Student: Which surface does this minibinder cover on its target, a GIY-YIG nuclease family protein from Ignavibacteriota?

The target sequence is MGNRRYRRNTTNASTGLGASTYRKSNQRYQNLDSRRSKTGSKQTLNSGVYVLEIFAEKNFSVRIKKFAGRIFSAGYYYYIGSAQKNLKQRLTRHLSKNKIIHWHIDHITTIKSNITKSIFISFGSSKDLECELANCFEQIHNIDRSILGFGNSDSNCSSTHLFFSKKKIVYSHLFSLYQSMVRLIPSDIDTL

The starting binder is EKLSLRELLRKMTRLMILFFKDNDFKPFEEFKDTFKKLKKFVSKRDYEEFAKLVKDFENASKSGDSEGFFKYFQEFNFLQEEFE

Modelled complex:
Amino acid sequence: MGNRRYRRNTTNASTGLGASTYRKSNQRYQNLDSRRSKTGSKQTLNSGVYVLEIFAEKNFSVRIKKFAGRIFSAGYYYYIGSAQKNLKQRLTRHLSKNKIIHWHIDHITTIKSNITKSIFISFGSSKDLECELANCFEQIHNIDRSILGFGNSDSNCSSTHLFFSKKKIVYSHLFSLYQSMVRLIPSDIDTL
Amino acid sequence: EKLSLRELLRKMTRLMILFFKDNDFKPFEEFKDTFKKLKKFVSKRDYEEFAKLVKDFENASKSGDSEGFFKYFQEFNFLQEEFE
Repeated sequence: MGNRRYRRNTTNASTGLGASTYRKSNQRYQNLDSRRSKTGSKQTLNSGVYVLEIFAEKNFSVRIKKFAGRIFSAGYYYYIGSAQKNLKQRLTRHLSKNKIIHWHIDHITTIKSNITKSIFISFGSSKDLECELANCFEQIHNIDRSILGFGNSDSNCSSTHLFFSKKKIVYSHLFSLYQSMVRLIPSDIDTL
Repeated sequence: EKLSLRELLRKMTRLMILFFKDNDFKPFEEFKDTFKKLKKFVSKRDYEEFAKLVKDFENASKSGDSEGFFKYFQEFNFLQEEFE
């Protein structure tokens, strides 16, 4: 709704120091943080809700019975997950190509032509935000939510935790989904 | 020390993580030193906008304002996007 109208003011006004329409609008439309605990004054990097942005260079398939015969198109995949502890280890494992397949997402991340581009993280957020974020993704214009039942076996609040878009979703749009989400790239994960 | 603009911005991101993780003044001093190197890569106006953000980030960190810290981290990510 209002997030489209403020993109043009990003250079000078994007700092949000009383001049940025984007910054004011972004703060007012991100209500997810109002549901976070007031104990956030001592944040941890050991837990959070995250989105993997994975670019598939070519069509692929996965060895999951539920998705047998399905062709996954080349393009951008957005996988929503969470870790209640050991977030660094969880993300490092997602980035590894050499691992024993255990979760649905492992079938995707181990394909060599599938490249993780970004990791968006809300540190310290509860697992409940995983569902809320998935519901926000379902509302993104032109999002493909048809990969039903992917990665949501522990959840009954969304139809899928894996979304597809032929075009990359602009980061300002992803940031508008909830406040305080930050973007890292794979090489940043070792710093956690 | 001949880091590209992109490499400087990535280094600043990692230093923000270290600063929060360690709750330590040393990574933030290196962050500020790294930020000064952006001056030759961006317009004076863009540099001044980054400088306001760096000051807000410093203030949030010193006051123990974790929500403010990540808010300004996200704003920094947004500014980074313009240079990618």

Tutor: Mostly the target's C-terminal stretch. Binder helix 1 lies against target Leu184, Asp188, Thr191 and Leu192, and helix 4 against Tyr171, Phe175, Val182 and Arg183, with both reaching Leu45. All structures and outcomes here are computed predictions, untested by experiment.

Student: The first trial is R10Q/I17Y/N77Y. Binder Arg10 pairs with target Asp188, Ile17 rests on target Leu184, Thr191 and Leu192, and Asn77 hydrogen-bonds to the target's Arg183 backbone. How is the favourability of binding affected?

Tutor: It is predicted to fall sharply, so the start remains the parent sequence. No reliable pose emerges. The bulky tyrosines may crowd the interface, but that is conjecture.

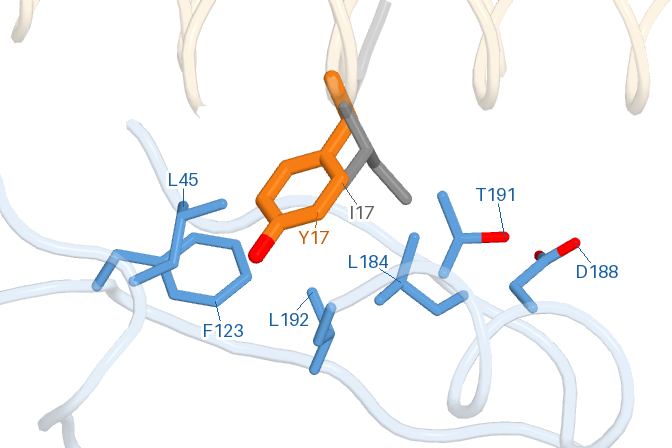
I17Y, laid onto the earlier pose near target Leu184, Thr191 and Leu192, with the old side chain gray, the new one orange and target residues blue. Throughout, dashed lines are the polar contacts of just the one model drawn; only those that persist from model to model count as bonds in the text.

Student: Binder Phe70 sits against target Leu45, Phe123 and Val182, Glu81 hydrogen-bonds to the target's Tyr171 backbone, and loop residue Gly64 has no lasting contact. How would you categorise G64A/F70W/E81H?

Tutor: Affinity-reducing, by prediction. Trp70 keeps target Phe123 but trades Leu45 and Val182 for Arg36 and Thr44, while His81 turns to target Arg183. Helix 4 also loses some contact with target Phe175, suggesting it is less well seated.

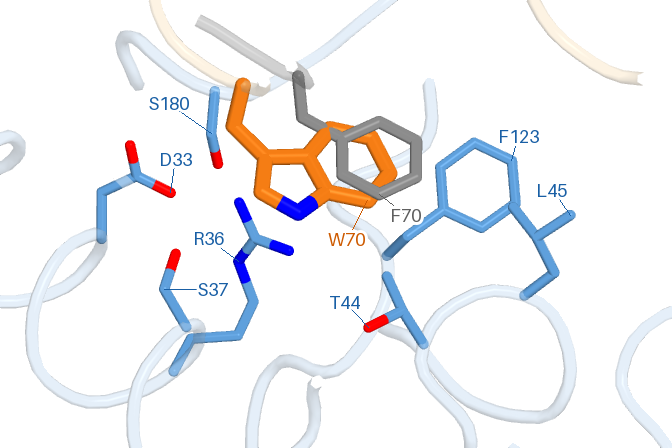
F70W with target Arg36, Thr44, Leu45 and Phe123.

Student: Consider R14L/F73Y/E75K. Binder Arg14 forms a salt bridge with target Asp188, Phe73 touches target Val182, and Glu75 only grazes target Thr15. Does it raise, lower or preserve binding?

Tutor: It lowers predicted binding greatly, and the pose is too uncertain to read. Leucine cannot pair with aspartate, which is one plausible cost.

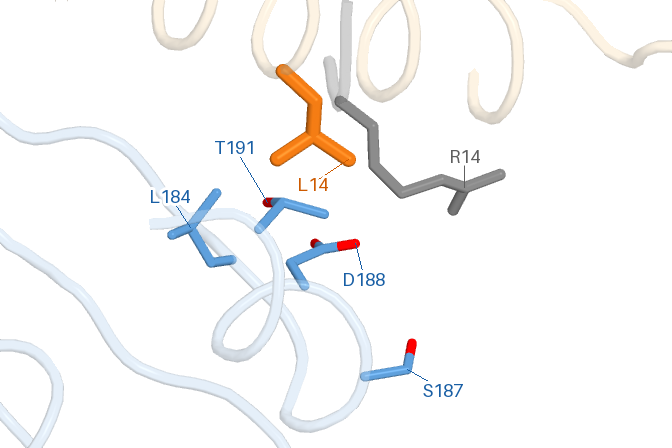
R14L near target Ser187, Asp188 and Thr191.

Student: Should I prioritize K21R/D46V/F73N? Binder Lys21 hydrogen-bonds to the backbone of target Thr191 and Leu192, Phe73 covers target Val182, and Asp46 in helix 3 has no regular partner.

Tutor: No, expected binding falls steeply. In a different pose, Arg21 loses target Leu192, Val46 meets target Thr10, and Asn73 bonds to the target backbone at Gln179 and Met181. Those bonds may be poor compensation for a ring on a nonpolar patch.

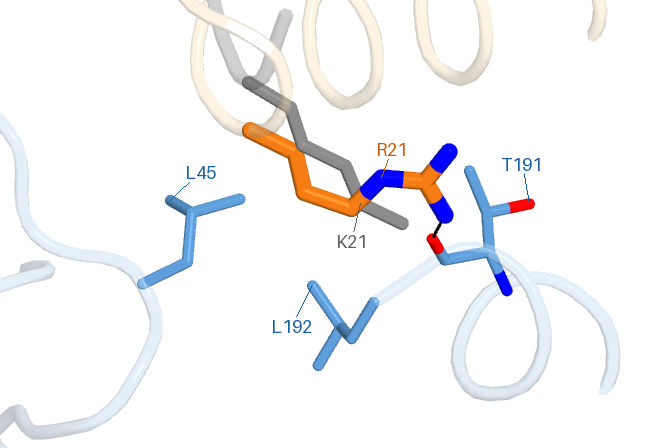
K21R with target Leu45, Thr191 and Leu192.

Student: Binder Phe20 and Phe70 both lean on target Leu45, while Leu79 has no stable contact. What does F20Q/F70M/L79N do to the favourability of binding?

Tutor: It goes far down in the prediction. Gln20 keeps target Leu45 and bonds to the Gln43 backbone, Met70 retains only target Phe123, and Asn79 meets target Leu17. Binder Lys21 also leaves Leu45, so the hydrophobic cluster there probably loosens.

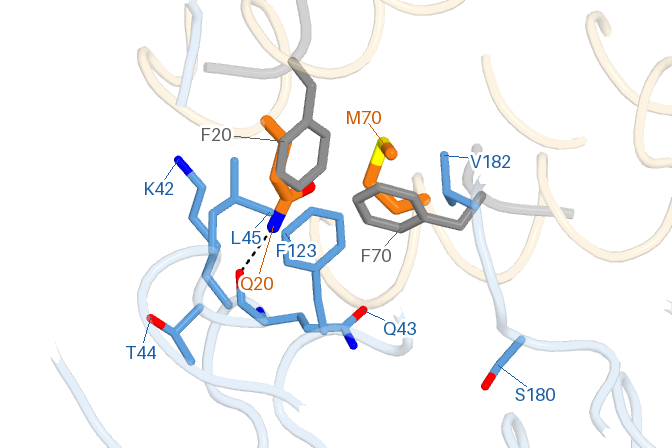
F70M and F20Q with target Gln43, Leu45 and Phe123.

Student: Which category fits L18I/E49Q/D56K? Binder Leu18 touches target Thr191, while Glu49 and Asp56 in helix 3 merely brush the target's N-terminal region.

Tutor: Predicted affinity-neutral, and the parent sequence stays. Ile18 still touches target Thr191, and Gln49 and Lys56 make no lasting contact. A similar hydrophobe and peripheral charge changes seem tolerable.

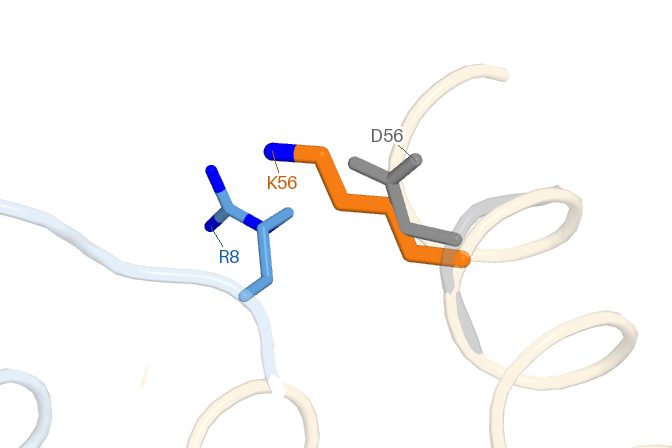
D56K near target Arg8, with the old binder laid onto the new pose.

Student: Take I17L/K71Q/N77S. Binder Ile17 meets target Leu184, Thr191 and Leu192, Lys71 skims target Ser180, and Asn77 contacts target Phe175 and Arg183. Is binding raised, lowered or preserved?

Tutor: Lowered, as modelled. Leu17 loses target Leu192, Gln71 has no partner, and Ser77 keeps target Phe175 but loses Arg183. Serine may be too short for asparagine's backbone hydrogen bond.

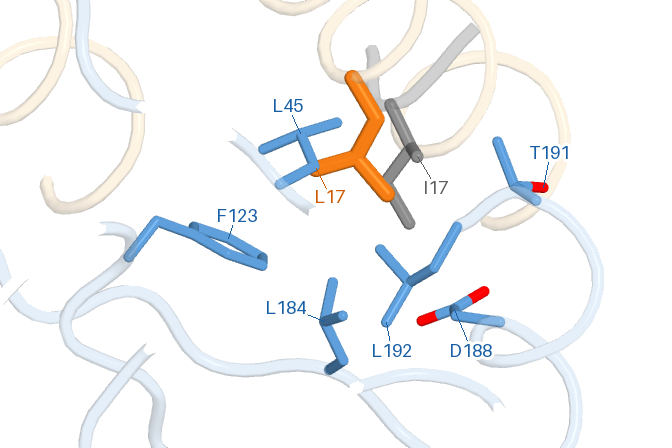
I17L with target Leu184, Thr191 and Leu192.

Student: Does D56V/S66Y/Q74V deserve priority? Binder Gln74 touches target Phe175 and bonds to the Met181 backbone, whereas Asp56 and Ser66 make little or no contact.

Tutor: No, predicted binding falls. Val74 keeps target Phe175 without the hydrogen bond, and Val56 and Tyr66 find no steady partner. Valine branches close to the backbone, which may suit these helices poorly.

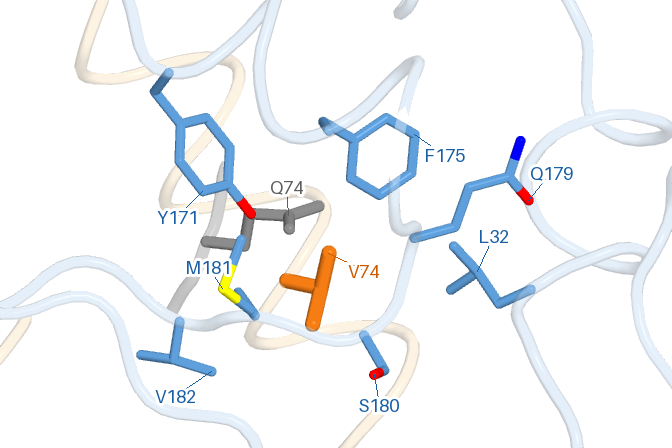
Q74V with target Phe175 and Met181.

Student: F73M/Q74T/F78Y lies wholly in helix 4. Binder Phe73 touches target Val182, Gln74 target Phe175 and Met181, and Phe78 target Arg7, Ser172 and Phe175. How does the favourability of binding respond?

Tutor: The computed favourability goes down. Met73 keeps target Val182, Thr74 keeps the bond to target Met181, and Tyr78 moves to target Tyr171. Binder positions 74, 77 and 78 all leave target Phe175, which may explain the decline.

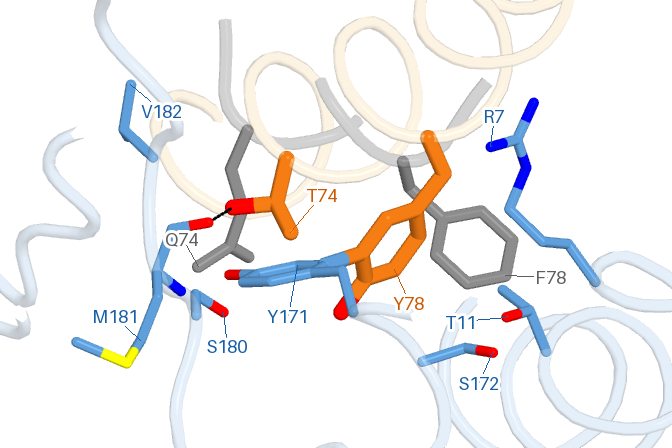
Q74T and F78Y with target Tyr171, Ser172 and Met181.

Student: How do you classify T13W/F70G/E81V? Binder Thr13 grazes target Leu184 and Asp188, Phe70 lies between target Leu45, Phe123 and Val182, and Glu81 bonds to target Tyr171.

Tutor: As affinity-reducing in the prediction, with a different pose. Trp13 still only grazes the target, and Val81 touches target Tyr171, Phe175 and Arg183 without hydrogen bonding. Gly70 loses its contacts, probably leaving a gap and a more flexible helix.

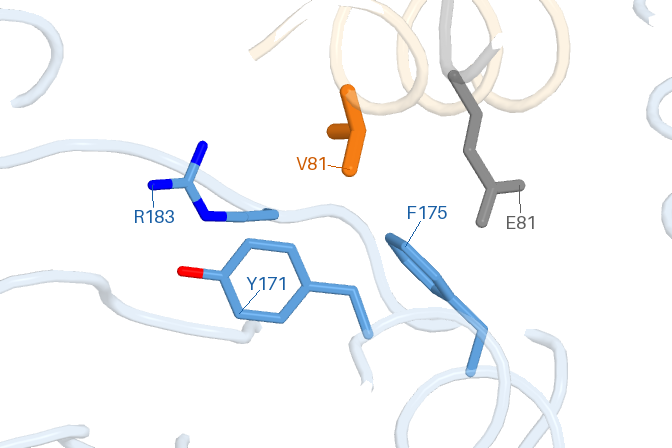
E81V with target Tyr171, Phe175 and Arg183, the old binder laid onto the new pose.

Student: Consider R10E/R14K/S66D. Binder Arg10 and Arg14 both pair with target Asp188, Arg10 also lies near target Arg183, and Ser66 has no regular contact. Does binding rise, fall or hold?

Tutor: It is predicted to rise, and this becomes the parent sequence. Glu10 keeps contact with target Ile185, Lys14 pairs with target Asp188 and bonds to Ser187, and Asp66 pairs with target Arg36. Removing a positive charge near Arg183 may help, though no change is tested alone.

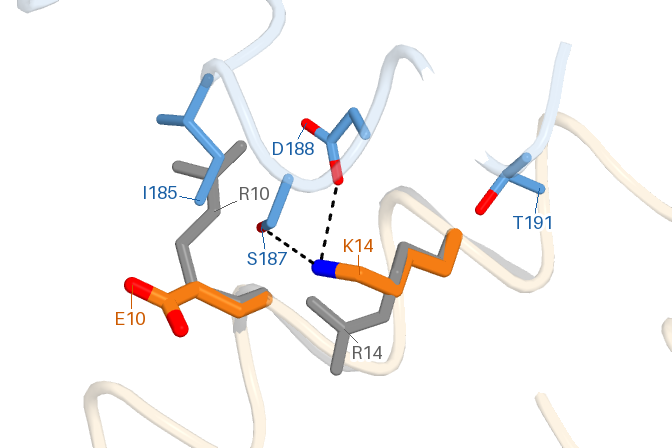
R14K and R10E with target Ile185, Ser187 and Asp188, the old binder laid onto the new pose.

Student: Should I put F20I/E81L/E84M high on my list? Binder Phe20 now touches target Ser41, Thr44 and Leu45, Glu81 bonds to target Tyr171, and the terminal Glu84 pairs with target Lys168 and Arg183.

Tutor: No, modelled binding falls. Ile20 keeps only target Leu45. Leu81 and Met84 both touch target Tyr171 and Arg183, but nonpolar contact probably cannot replace hydrogen bonds and salt bridges at this positively charged edge.

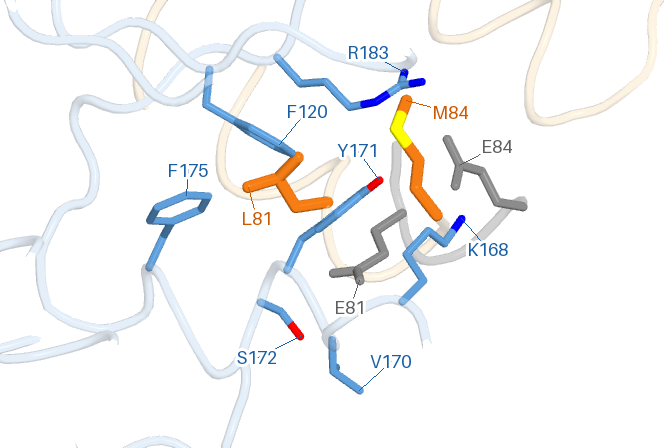
E81L and E84M with target Lys168, Tyr171 and Arg183.

Student: Binder Lys14 holds target Ser187 and Asp188, Asn77 bonds to the target's Arg183 backbone, and Phe78 touches target Ser172 and Phe175. How does K14T/N77S/F78G affect the favourability of binding?

Tutor: The prediction shows a large drop. Thr14 hydrogen-bonds to target Asp188 without a salt bridge, Ser77 again loses target Arg183, and Gly78 hardly reaches target Phe175. The shorter residues likely weaken both helices' grip at once.

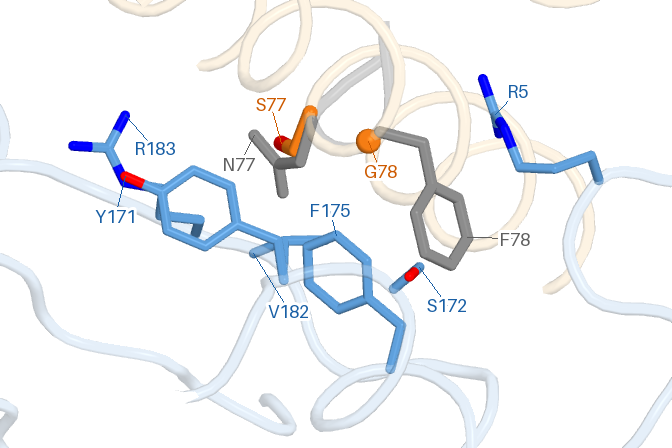
N77S and F78G with target Ser172, Phe175 and Arg183.

Student: Where would you class E67K/F73W/Q74A? Binder Glu67 has no steady partner, Phe73 touches target Val182 and Leu184, and Gln74 touches target Phe175 and bonds to Met181.

Tutor: Predicted affinity-enhancing, making it the new parent sequence. Trp73 adds target Phe123, Ala74 makes only glancing contact, and Lys67 has no lasting contact. The larger ring plausibly fills the hydrophobic patch better, while alanine favors a helix. The Met181 hydrogen bond appears dispensable in this combination.

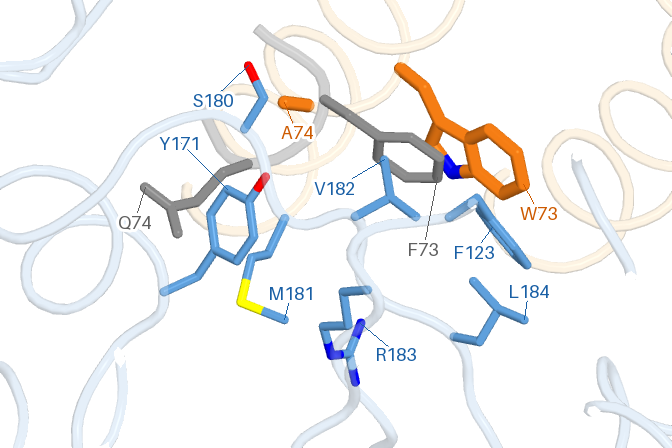
Q74A and F73W with target Phe123, Met181, Val182 and Leu184.

Student: Take I17L/N23G/F78L. Binder Ile17 now touches target Asp188, Thr191 and Leu192, loop residue Asn23 bonds to the target's Arg36 backbone, and Phe78 meets target Tyr171 and Ser172. Does it raise, lower or preserve binding?

Tutor: It roughly preserves predicted binding, so the parent sequence stays. Gly23 loses its bond, but Leu17 covers target Leu45, Thr191 and Leu192, and Leu78 adds target Phe175. Leucine seems adequate at both sites, hinting that I17L was not the main cost earlier.

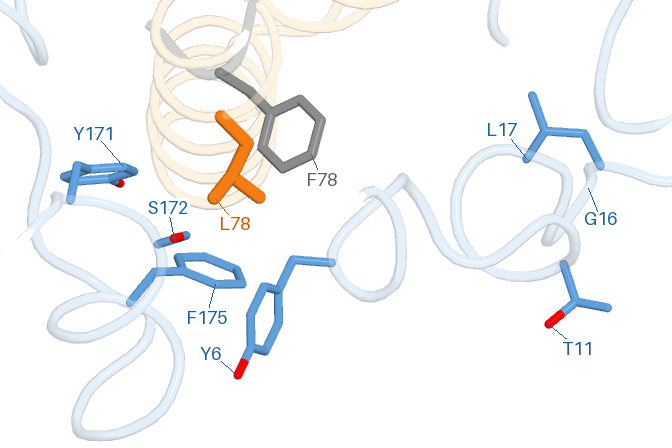
F78L with target Tyr171, Ser172 and Phe175.

Student: Is T13V/F25P/F28M/F35L one to prioritize? Binder Thr13 brushes target Arg183 and Asp188, and the three phenylalanines in helix 2 make no consistent target contact.

Tutor: Yes, predicted binding rises, and it becomes the parent sequence. Val13 only skims target Asp188, and the helix 2 replacements stay clear of the interface. The contacts don't explain the gain, though the binder's own packing might.

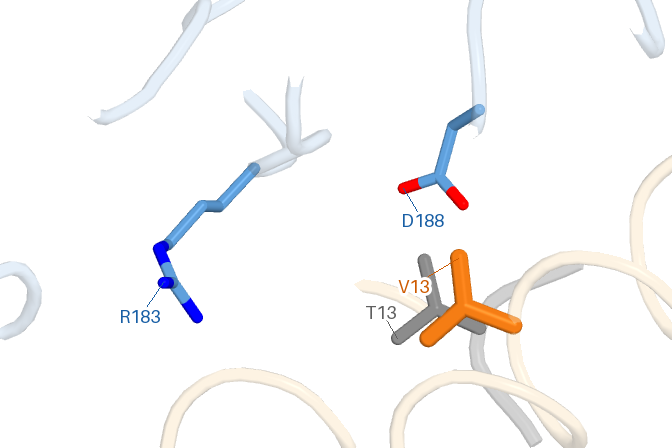
T13V near target Arg183 and Asp188.

Student: Binder Glu10 touches target Ile185, Phe20 target Leu45, Glu84 pairs with target Arg183, and Asp22 has no regular partner. What happens to the favourability of binding with E10W/F20M/D22Y/E84W?

Tutor: It is computed to drop a long way, in a different pose. Trp10 and Met20 keep their partners and Tyr22 reaches target Tyr29 and Gln30, but Trp84 loses contact. The lost salt bridge and the removal of acidic residues near a basic surface may both count.

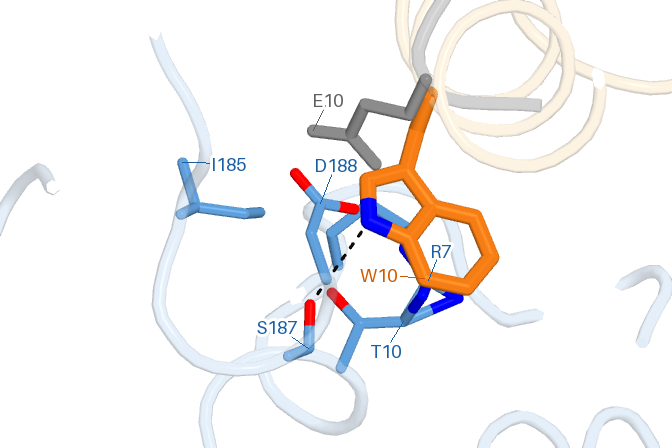
E10W near target Ile185, Ser187 and Asp188, with the old binder laid onto the new pose.

Student: How would you categorise K67Y/E75Y/L79E? In helix 4, binder Lys67 grazes target Asn31, Glu75 touches target Tyr22, and Leu79 has no steady contact.

Tutor: Strongly affinity-reducing, by prediction. Tyr67 bonds to target Asp33, Tyr75 touches target Tyr22 and Phe175, and Glu79 scarcely reaches target Gly18. Meanwhile binder Asn77 loses target Tyr171 and Glu81 loses target Val170, so the additions may displace helix 4. Leu79 might also support the binder's fold.

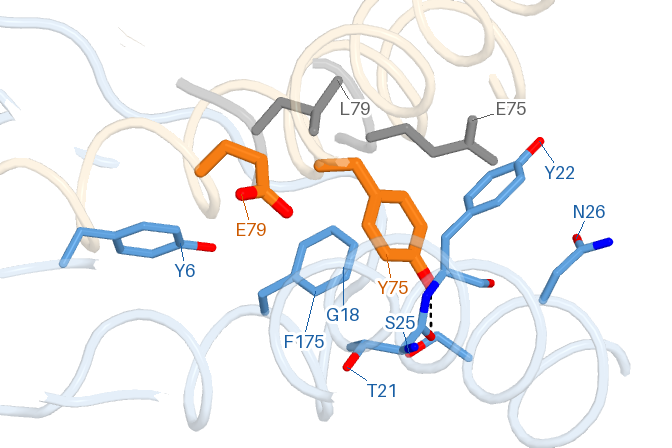
E75Y and L79E with target Gly18, Tyr22 and Phe175.

Student: Which design is best overall?

Tutor: The one combining R10E/R14K/S66D, E67K/F73W/Q74A and T13V/F25P/F28M/F35L. Its predicted binding is far better than the start's, and its interface is modelled with confidence.

Its sequence is EKLSLRELLEKMVKLMILFFKDNDPKPMEEFKDTLKKLKKFVSKRDYEEFAKLVKDFENASKSGDDKGFFKYWAEFNFLQEEFE

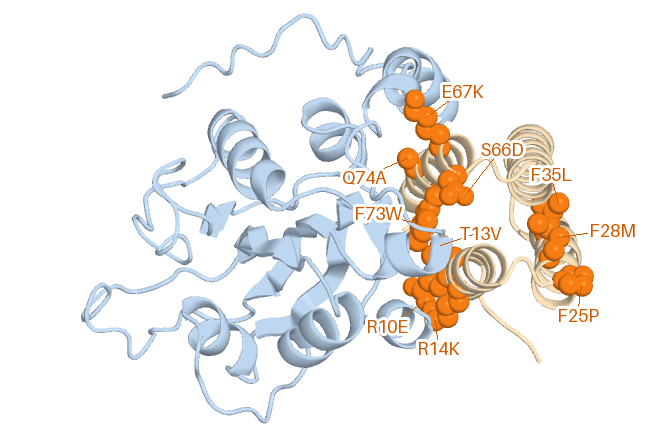
The final complex, with the target pale blue, the binder pale orange and side chains that differ from the start as orange spheres.

Student: What does this target want from a binder?

Tutor: The changes come in groups, so single preferences are inferences. The predictions favor a hydrophobic centre, with binder Phe20 and Phe70 on target Leu45, and Trp73 across target Phe123, Val182 and Leu184. Isoleucine or leucine suits binder positions 17 and 18 beside target Thr191, phenylalanine or leucine suits 78, and a small alanine fits at 74.

Around that centre, they favor matched polar groups: a positive residue at binder position 14 for target Asp188, and glutamate at 10 and 84 near target Arg183. Binder Lys21, Asn77 and Glu81 supply hydrogen bonds to the target backbone at Thr191 and Leu192, Arg183 and Tyr171, respectively.

They disfavor combinations that replace binder Phe20 or Phe70, shorten Asn77, remove the charge at 14, 81 or 84, or make Leu79 polar. They also discourage adding bulky rings at the rim just to gain contacts.